A phenylalanine on a helix near the N terminus sits at the centre of the binding site on this target, a eukaryotic UBC core domain-containing protein. To one side of it runs the N-terminal tail; to the other lies a largely hydrophobic patch where the helix meets a strand and a loop. The binder is a nanobody, numbered sequentially along its chain and not by an antibody convention. All the structures and binding outcomes described here are computed, and none has been measured.

Target sequence: MSKVPRNFKLLEELEKGEKGLGPDSCSYGLADPNDISMTNWNATILGPPNSNHENRIYSLRITCGKDYPDQPPVVKFISKINLPCVDKTNGSVLPDSFRTLSNWSRSYSIEIVLLDLRKSMADPHNKKLPQPKEGETF

Starting nanobody: QWQLVESGGGLVQAGGSLRLSCTASGFLVRNYEMGWYRQTAGNEREWVAFIDPGGGTTYADSVKGRFTISRDNAKNTVYLQMNSLKPEDTAVYYCAALVLSRLEISWGQGTPVTVSS

Predicted starting complex, target first:
């Protein structure tokens, strides 16, 4: 069975995140810059324009377990958000409610997860949802 | 400073073979996970093959059975033997070393490979 080793995959993602080579609307990097396991990540998403999320910066925590990228990461919002795929009590992105995680491919990445979450914020059904007060956390 | 220098690229007809070399300085290849990546214009680099310090190897599905990664510790060199080449193998090939203690990948400069039909 051929697959990219976890460490090479995560170092590629770290390099892209650190050099700012990804989209301007998202950022990601290690929560502890010395954690060579590369398990715990911090991320941000800039809320899309023409939505109730606009101009807000959402903080997230992403956990890439030992079976990443064969298995998806665990994703949690730290910043409060009203979004159907996000658990209202603890901020977890619910895999059964978020196609990127439910139909995970080992070719996906942290960046793809962040971009797809941002697209979900801009979805016509979601963009007008009432949002919690900016700055509140779960 | 760690350096990786690739060589052996060139123009080859489909069905042909080519052997790429990656010579390292500043570190011993036997101590690190080493790999080959490739990149076509306008696309992100894709991995091709890895070799770990214990000699275990893994390959991308697109090259499995056709490419072989190996190393020569005395020459501090990693090789990619590419057989049964196809036009879609056309790319710039990069050697890479996984440097976990620094949380980075050390990249070579690349060697271009063109496979004509």
């Amino acid at each position: 069975m051929s697959k990219v080793p976890r460490n090479f995959k995560l170092l590629e993602e770290l390099e892209k995140g650190e050099k700012g080579l990804g989209p301007d609307s998202c950022s990601y990097g290690l929560a502890d810059p010395n954690d060579i396991s590369m398990t715990n990540w911090n991320a941000t998403i800039l809320g899309p324009p023409n939505s109730n999320h606009e101009n807000r910066i959402y903080s997230l925590r992403i956990t890439c377990g030992k079976d990443y990228p064969d298995q998806p990461p665990v994703v949690k919002f730290i910043s409060k958000i009203n979004l159907p795929c996000v658990d209202k009590t603890n901020g977890s992105v619910l895999p059964d409610s978020f196609r990127t995680l439910s139909n995970w491919s080992r070719s996906y990445s942290i960046e793809i997860v962040l971009l797809d979450l941002r697209k979900s914020m801009a979805d016509p059904h979601n963009k007008k949802l009432p949002q919690p007060k900016e700055g509140e956390t779960f | 400073q760690w350096q990786l220098v690739e060589s052996g690229g060139g123009l080859v007809q489909a069905g042909g073979s080519l052997r790429l070399s990656c010579t390292a300085s500043g570190f011993l290849v036997r101590n690190y996970e080493m790999g080959w990546y490739r990149q076509t214009a306008g696309n992100e680099r894709e991995w091709v093959a890895f070799i770990d310090p214990g000699g275990g190897t893994t390959y991308a599905d697109s090259v499995k059975g056709r490419f072989t990664i190996s190393r020569d510790n005395a020459k501090n060199t990693v090789y990619l033997q590419m057989n049964s080449l196809k036009p879609e193998d056309t790319a710039v090939y990069y050697c890479a070393a996984l440097v976990l203690s620094r949380l980075e990948i050390s990249w070579g400069q690349g060697t271009p490979v063109t496979v004509s039909s």

In the starting model, binder residues E33, Y37, F50 and L98 surround that phenylalanine, F8. The binder's W47, Y59 and D61 lie along the target's tail, its Y37 hydrogen-bonds to target E12, and its CDR3 reaches across the helix to the patch. Each variant is made from, and compared with, the best design so far, called the working design.

The first variant, L98S+E104L+I105L, alters CDR3. Binder L98 rests on target N7, F8 and L11, E104 grazes target L11, and I105 lies against target L11 and E12. The modelled interface deteriorates, and the nanobody has no reliable placement. Serine may cover the helix poorly, but the three mutations cannot be separated here.

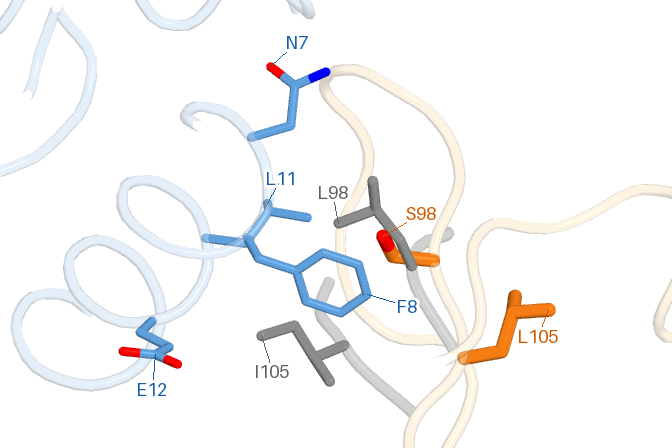
L98S and I105L, overlaid on the earlier pose near target N7, F8, L11 and E12, with old side chains gray, new ones orange and target residues blue. Dashes in these pictures mark polar contacts in a single prediction; the text goes by what most predictions agree on, which may be fewer bonds.

L103R replaces the CDR3 leucine that nestles among target L11, L30, N34, I36 and M38. With arginine there, the modelled interface deteriorates. No dependable pose emerges, plausibly because a charged group must shed water to enter a mostly hydrophobic patch and receives little in return.

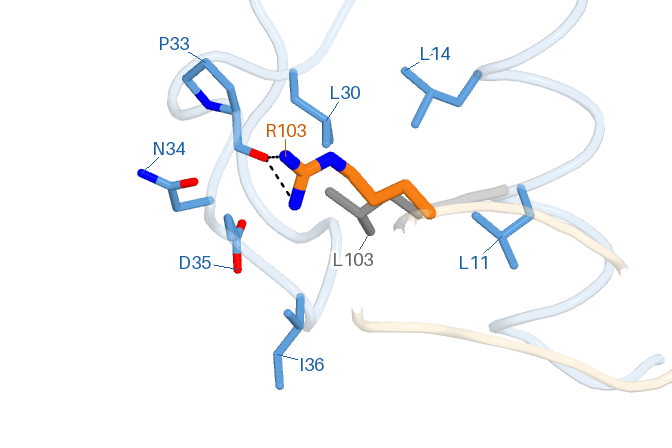
L103R among target L11, L14, L30 and the loop from P33 to I36.

In CDR1, M34G removes a side chain from a residue that only brushes target F8. The modelled interface deteriorates, leaving the binding geometry uncertain. So faint a contact does not explain the loss. This methionine usually points into a nanobody's core, so glycine may undermine the fold.

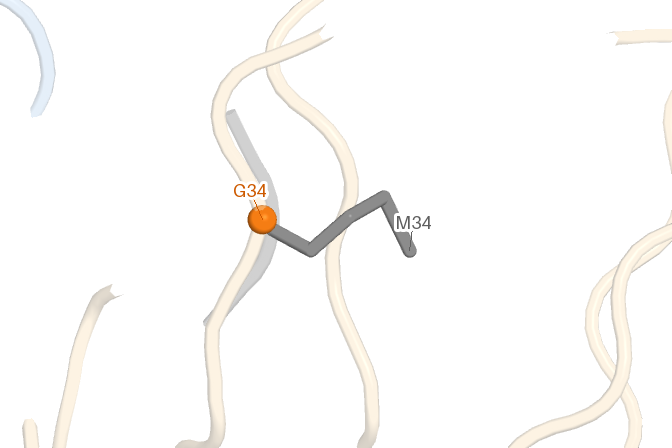
M34G in the binder, with no target residue near enough to be drawn.

E33M+Y59T+I105F touches all three CDRs. Binder E33 leans on target F8, Y59 makes a backbone hydrogen bond to target S2, and I105 meets target L11 and E12. Together the mutations make the modelled interface deteriorate. Without a trustworthy pose, no single one can be blamed.

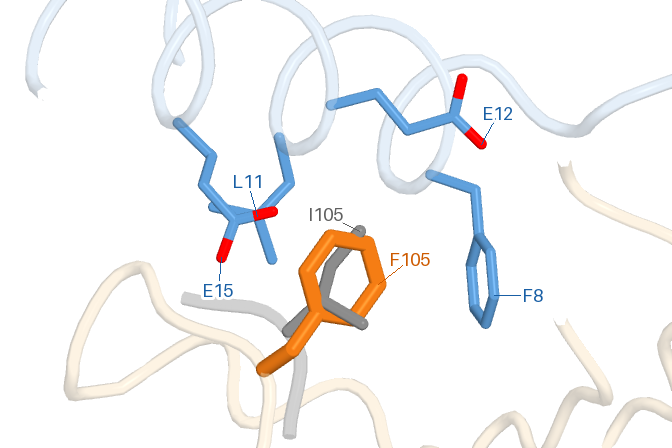
I105F beside target F8, L11, E12 and E15.

T58Y puts an aromatic ring in CDR2, where threonine skims target K3 and P5. The modelled interface holds about level. The tyrosine settles against target V4 and binder W47 gains target P5, while binder L103 loses target L30. These changes may offset one another, and the mutation is not kept.

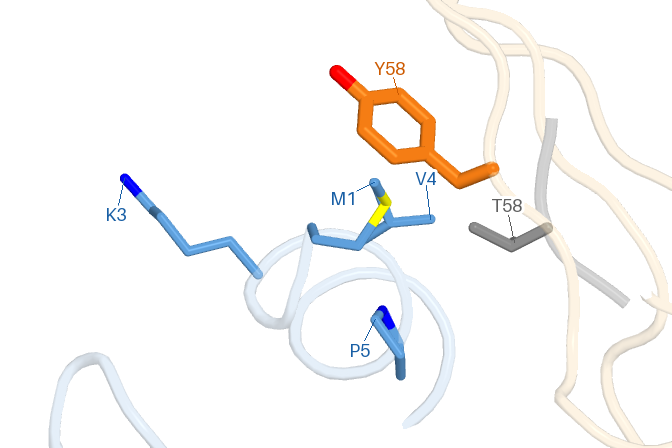
T58Y next to target M1, K3, V4 and P5.

Next door, Y59Q changes the residue joined to target S2 by a backbone hydrogen bond. There is little change in the modelled interface, and the working design keeps its tyrosine. Glutamine makes only glancing contact with S2, which suggests that neither the ring nor that bond is essential.

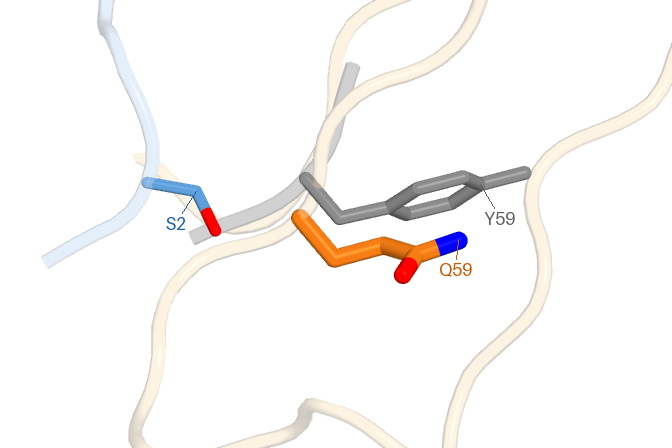
Y59Q with target S2.

E33I exchanges the CDR1 glutamate lying against target F8 for a branched hydrocarbon. The modelled interface deteriorates, and no clear binding arrangement is found. A hydrophobic neighbour might seem to suit phenylalanine, but the earlier variant containing E33M also lost ground. Glutamate's polar tip may be useful in a way its starting contact does not reveal.

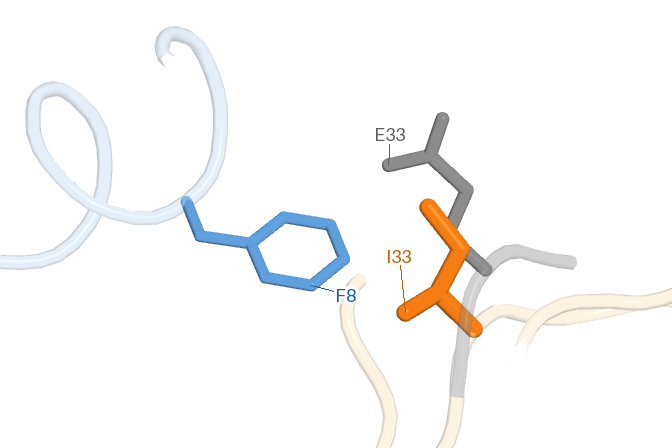
E33I with target F8.

E104L is now tried alone, at a CDR3 position in marginal contact with target L11. The result is a deterioration of the modelled interface, with no settled pose. The contacts offer no explanation, though the glutamate could influence the loop's shape. This mutation may therefore account for the first variant's outcome without help from L98S or I105L.

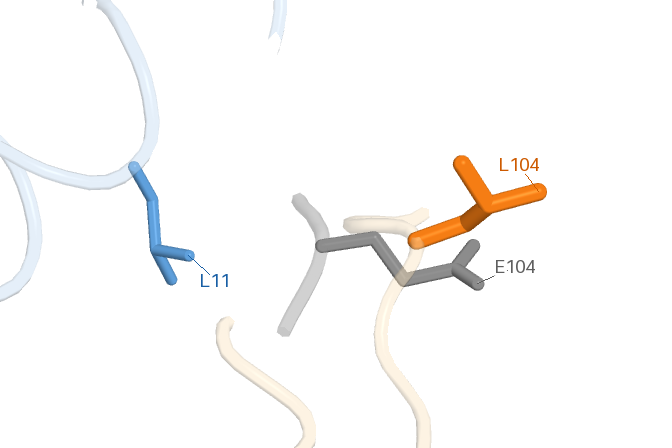
E104L, superimposed on the earlier pose, near target L11.

Y59L offers an aliphatic replacement for the tyrosine that bonds through the backbone to target S2. The modelled interface is essentially unchanged, so the mutation is set aside. The bond survives, binder D61 picks up target M1, and binder F50 lets go of target V4. As with glutamine, side-chain identity seems to matter little here.

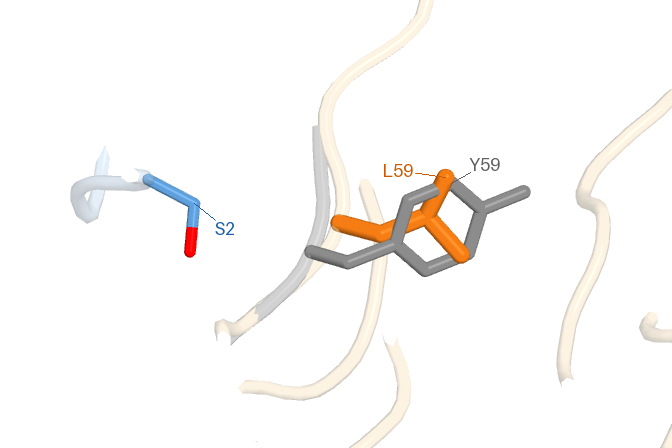
Y59L with target S2.

E33M+T58F+L103F changes the binder's glutamate beside target F8, its threonine at the edge of target K3 and P5, and its leucine in the hydrophobic patch. The modelled interface deteriorates, and the complex cannot be placed with confidence. Phenylalanine may fit the patch less well than leucine, but losing E33 is also a plausible cause, given E33I.

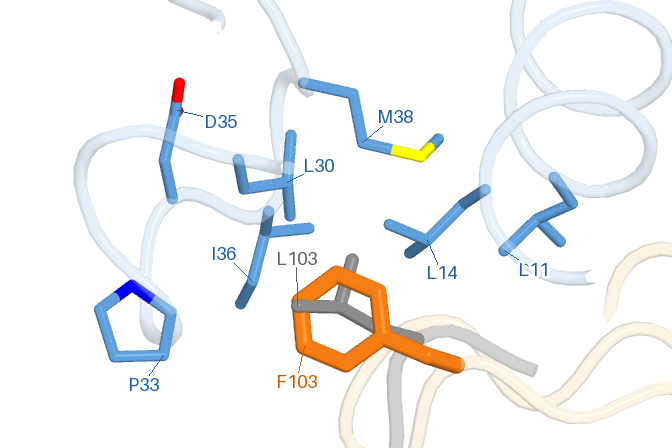
L103F among target L11, L14, L30, P33, D35, I36 and M38.

I105Q introduces an amide where the CDR3 isoleucine presses on target L11 and E12. This single change causes the modelled interface to deteriorate. No credible pose remains to inspect, but a polar side chain is probably a poor cover for the target's leucine.

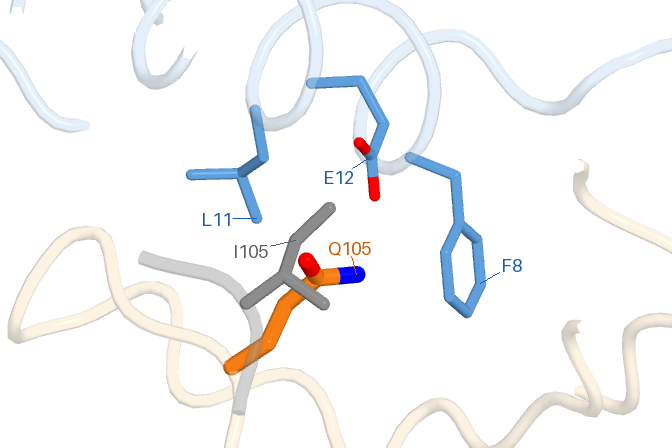
I105Q beside target F8, L11 and E12.

L100R places a long, charged side chain where a CDR3 leucine rests on target N7. The modelled interface deteriorates, with the nanobody's position unresolved. Although asparagine is polar, the compact leucine may fit against it better, and arginine could bring charge close to the neighbouring hydrophobic patch.

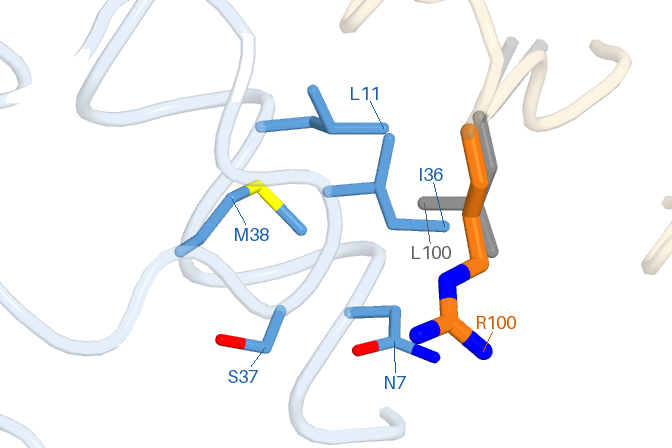
L100R near target N7, L11, I36, S37 and M38.

In T58W+Y59V+L103G, binder T58 starts out lightly touching the target's tail, Y59 bonded to target S2, and L103 seated in the patch. The modelled interface deteriorates and yields no convincing pose. Since positions 58 and 59 tolerate other substitutions, the likeliest cause is glycine leaving the patch empty, though this variant does not isolate it.

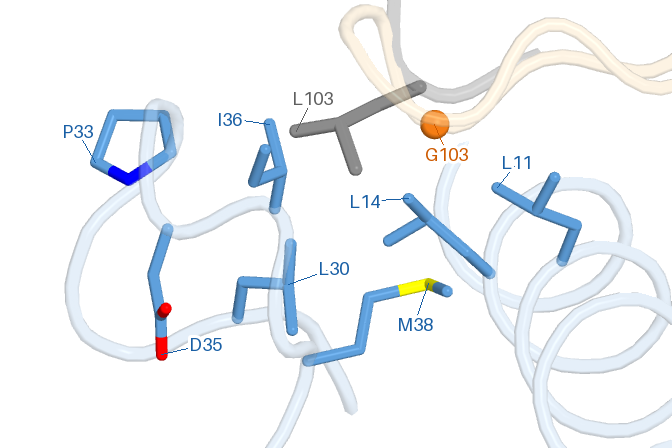
L103G, overlaid on the earlier pose, among target L11, L14, L30, P33, D35, I36 and M38.

T58D brings a negative charge to the threonine position bordering target K3 and P5. The modelled interface stays much as it was. Aspartate only brushes target M1, S2 and P5, and binder W47 again gains P5. Position 58 appears peripheral, and the starting sequence remains the working design.

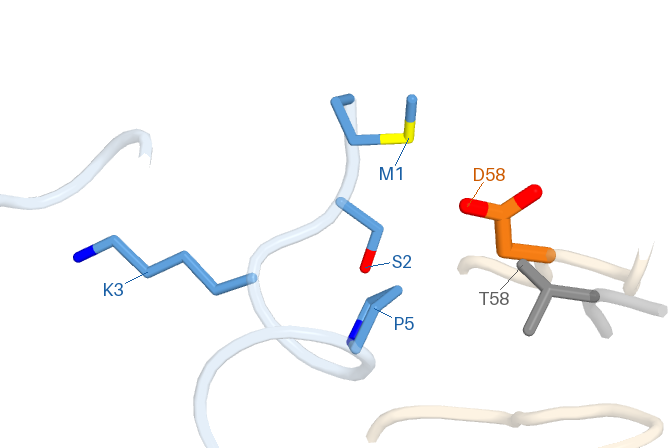
T58D next to target M1, S2, K3 and P5.

G56N+L98A+S101W changes two binder residues with no persistent target contact, G56 in CDR2 and S101 in CDR3, and shortens the leucine lying on target N7, F8 and L11. The modelled interface improves greatly, and all three mutations enter the working design.

Of the leucine's partners, A98 keeps only F8. Binder W101 grazes target I36, while N56 still has no lasting partner. Elsewhere, binder E33 gains a hydrogen bond to target N7, W47 gains target P5, F50 loses target V4, and binder K64 comes near the like-charged target K3. The smaller alanine may let the helix settle where E33 can reach N7, but the credit belongs to the three mutations as a set.

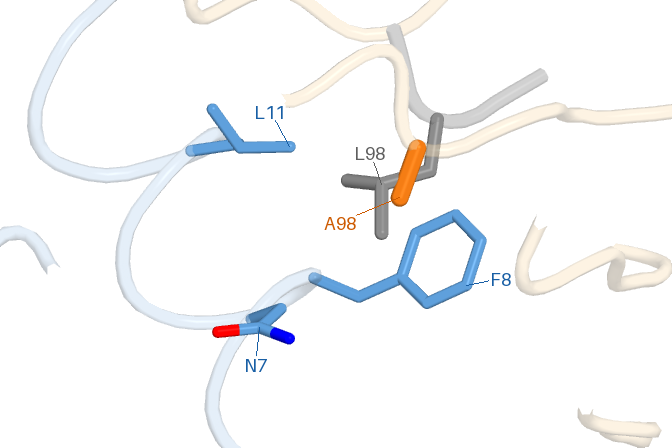
L98A beside target N7, F8 and L11.

A97G+A98Y+W101M reworks the same loop, where binder A97 just reaches target F8, A98 sits against it, and W101 skims target I36. The modelled interface deteriorates sharply, and no reliable pose is found. Tyrosine may crowd F8, although a more flexible backbone at 97 or the loss of tryptophan could contribute.

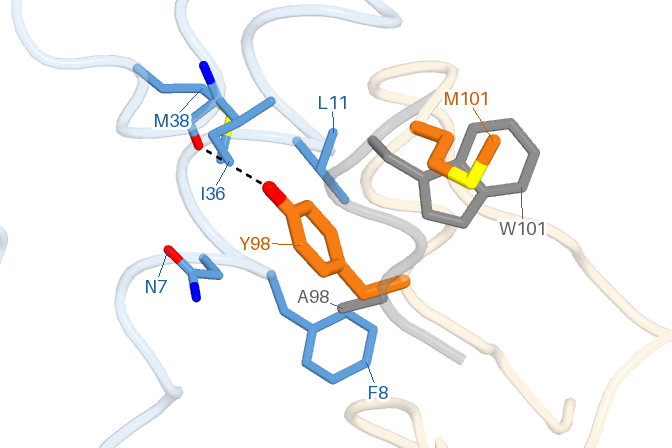
A98Y and W101M near target N7, F8, L11, I36 and M38.

R30S removes a positive charge from CDR1, at a residue with no regular contact on the target. The modelled interface improves, and the mutation is carried forward. Serine has no steady contact either, but binder D61 regains a hydrogen bond to target S2 seen in the starting model, and binder K64 is no longer close to target K3. The effect is presumably indirect, through loop shape or overall charge.

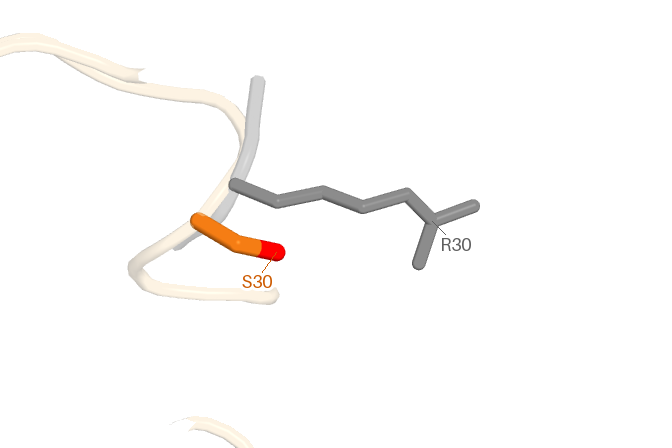
R30S in the binder, with no target residue within drawing distance.

F50W+A96P+I105F alters three neighbours of target F8. In the working design, binder F50 contacts target P5 and F8, A96 contacts F8, and I105 contacts F8 and L11. A large deterioration of the modelled interface follows, and the variant is dropped. W50 and F105 keep the same partners, but P96 hardly reaches F8. Binder W47 gains target F8 and T58 gains target P5, while L103 loses target L11. Bulkier rings may displace the helix, or proline may distort the base of CDR3; either way, new contacts need not mean a better fit.

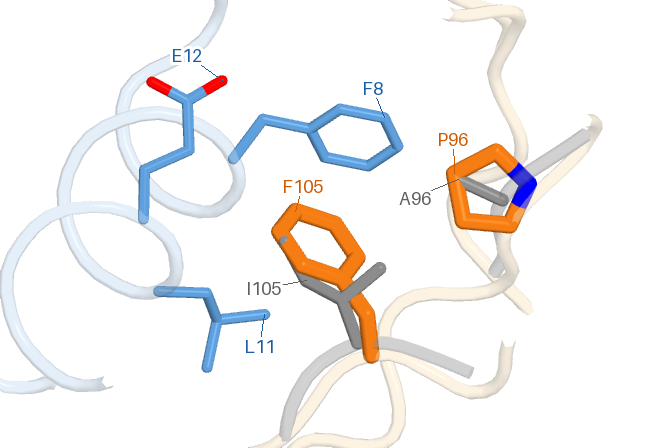
I105F and A96P beside target F8, L11 and E12.

The best design overall is the starting nanobody with R30S+G56N+L98A+S101W. Its modelled interface is greatly improved over the start, although the predicted complex carries only moderate confidence.

Final nanobody: QWQLVESGGGLVQAGGSLRLSCTASGFLVSNYEMGWYRQTAGNEREWVAFIDPGGNTTYADSVKGRFTISRDNAKNTVYLQMNSLKPEDTAVYYCAAAVLWRLEISWGQGTPVTVSS

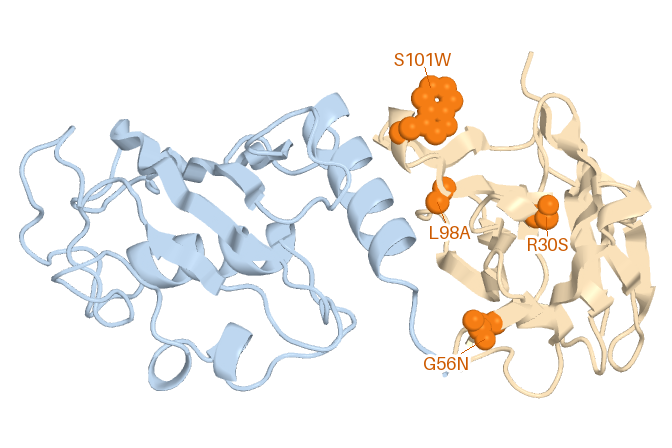
The whole final complex, with the target pale blue, the binder pale orange and side chains that differ from the start as orange spheres.

For this target, the predictions favor a close but uncrowded enclosure of F8, built from the binder's aromatic Y37 and F50, small A96 and A98, and aliphatic I105. They favor leucine at binder position 103 for the patch of target L11, L30, I36 and M38, and another leucine at 100 against target N7. Hydrogen bonds border this centre, from binder E33 to target N7, Y37 to target E12 and D61 to target S2, while the broad ring of binder W47 supports the target's tail.

The predictions also favor serine at binder position 30, and N56 and W101 in company with A98. Binder positions 58 and 59 accept the single substitutions tried but gain nothing from them. The changes to avoid are arginine at 100 or 103, a polar residue such as glutamine at 105, a hydrophobic replacement for E33 and, on the evidence of combined mutations only, added bulk around target F8. Binder M34 and E104 are best retained as well, since a residue that scarcely meets the target can still matter to predicted binding.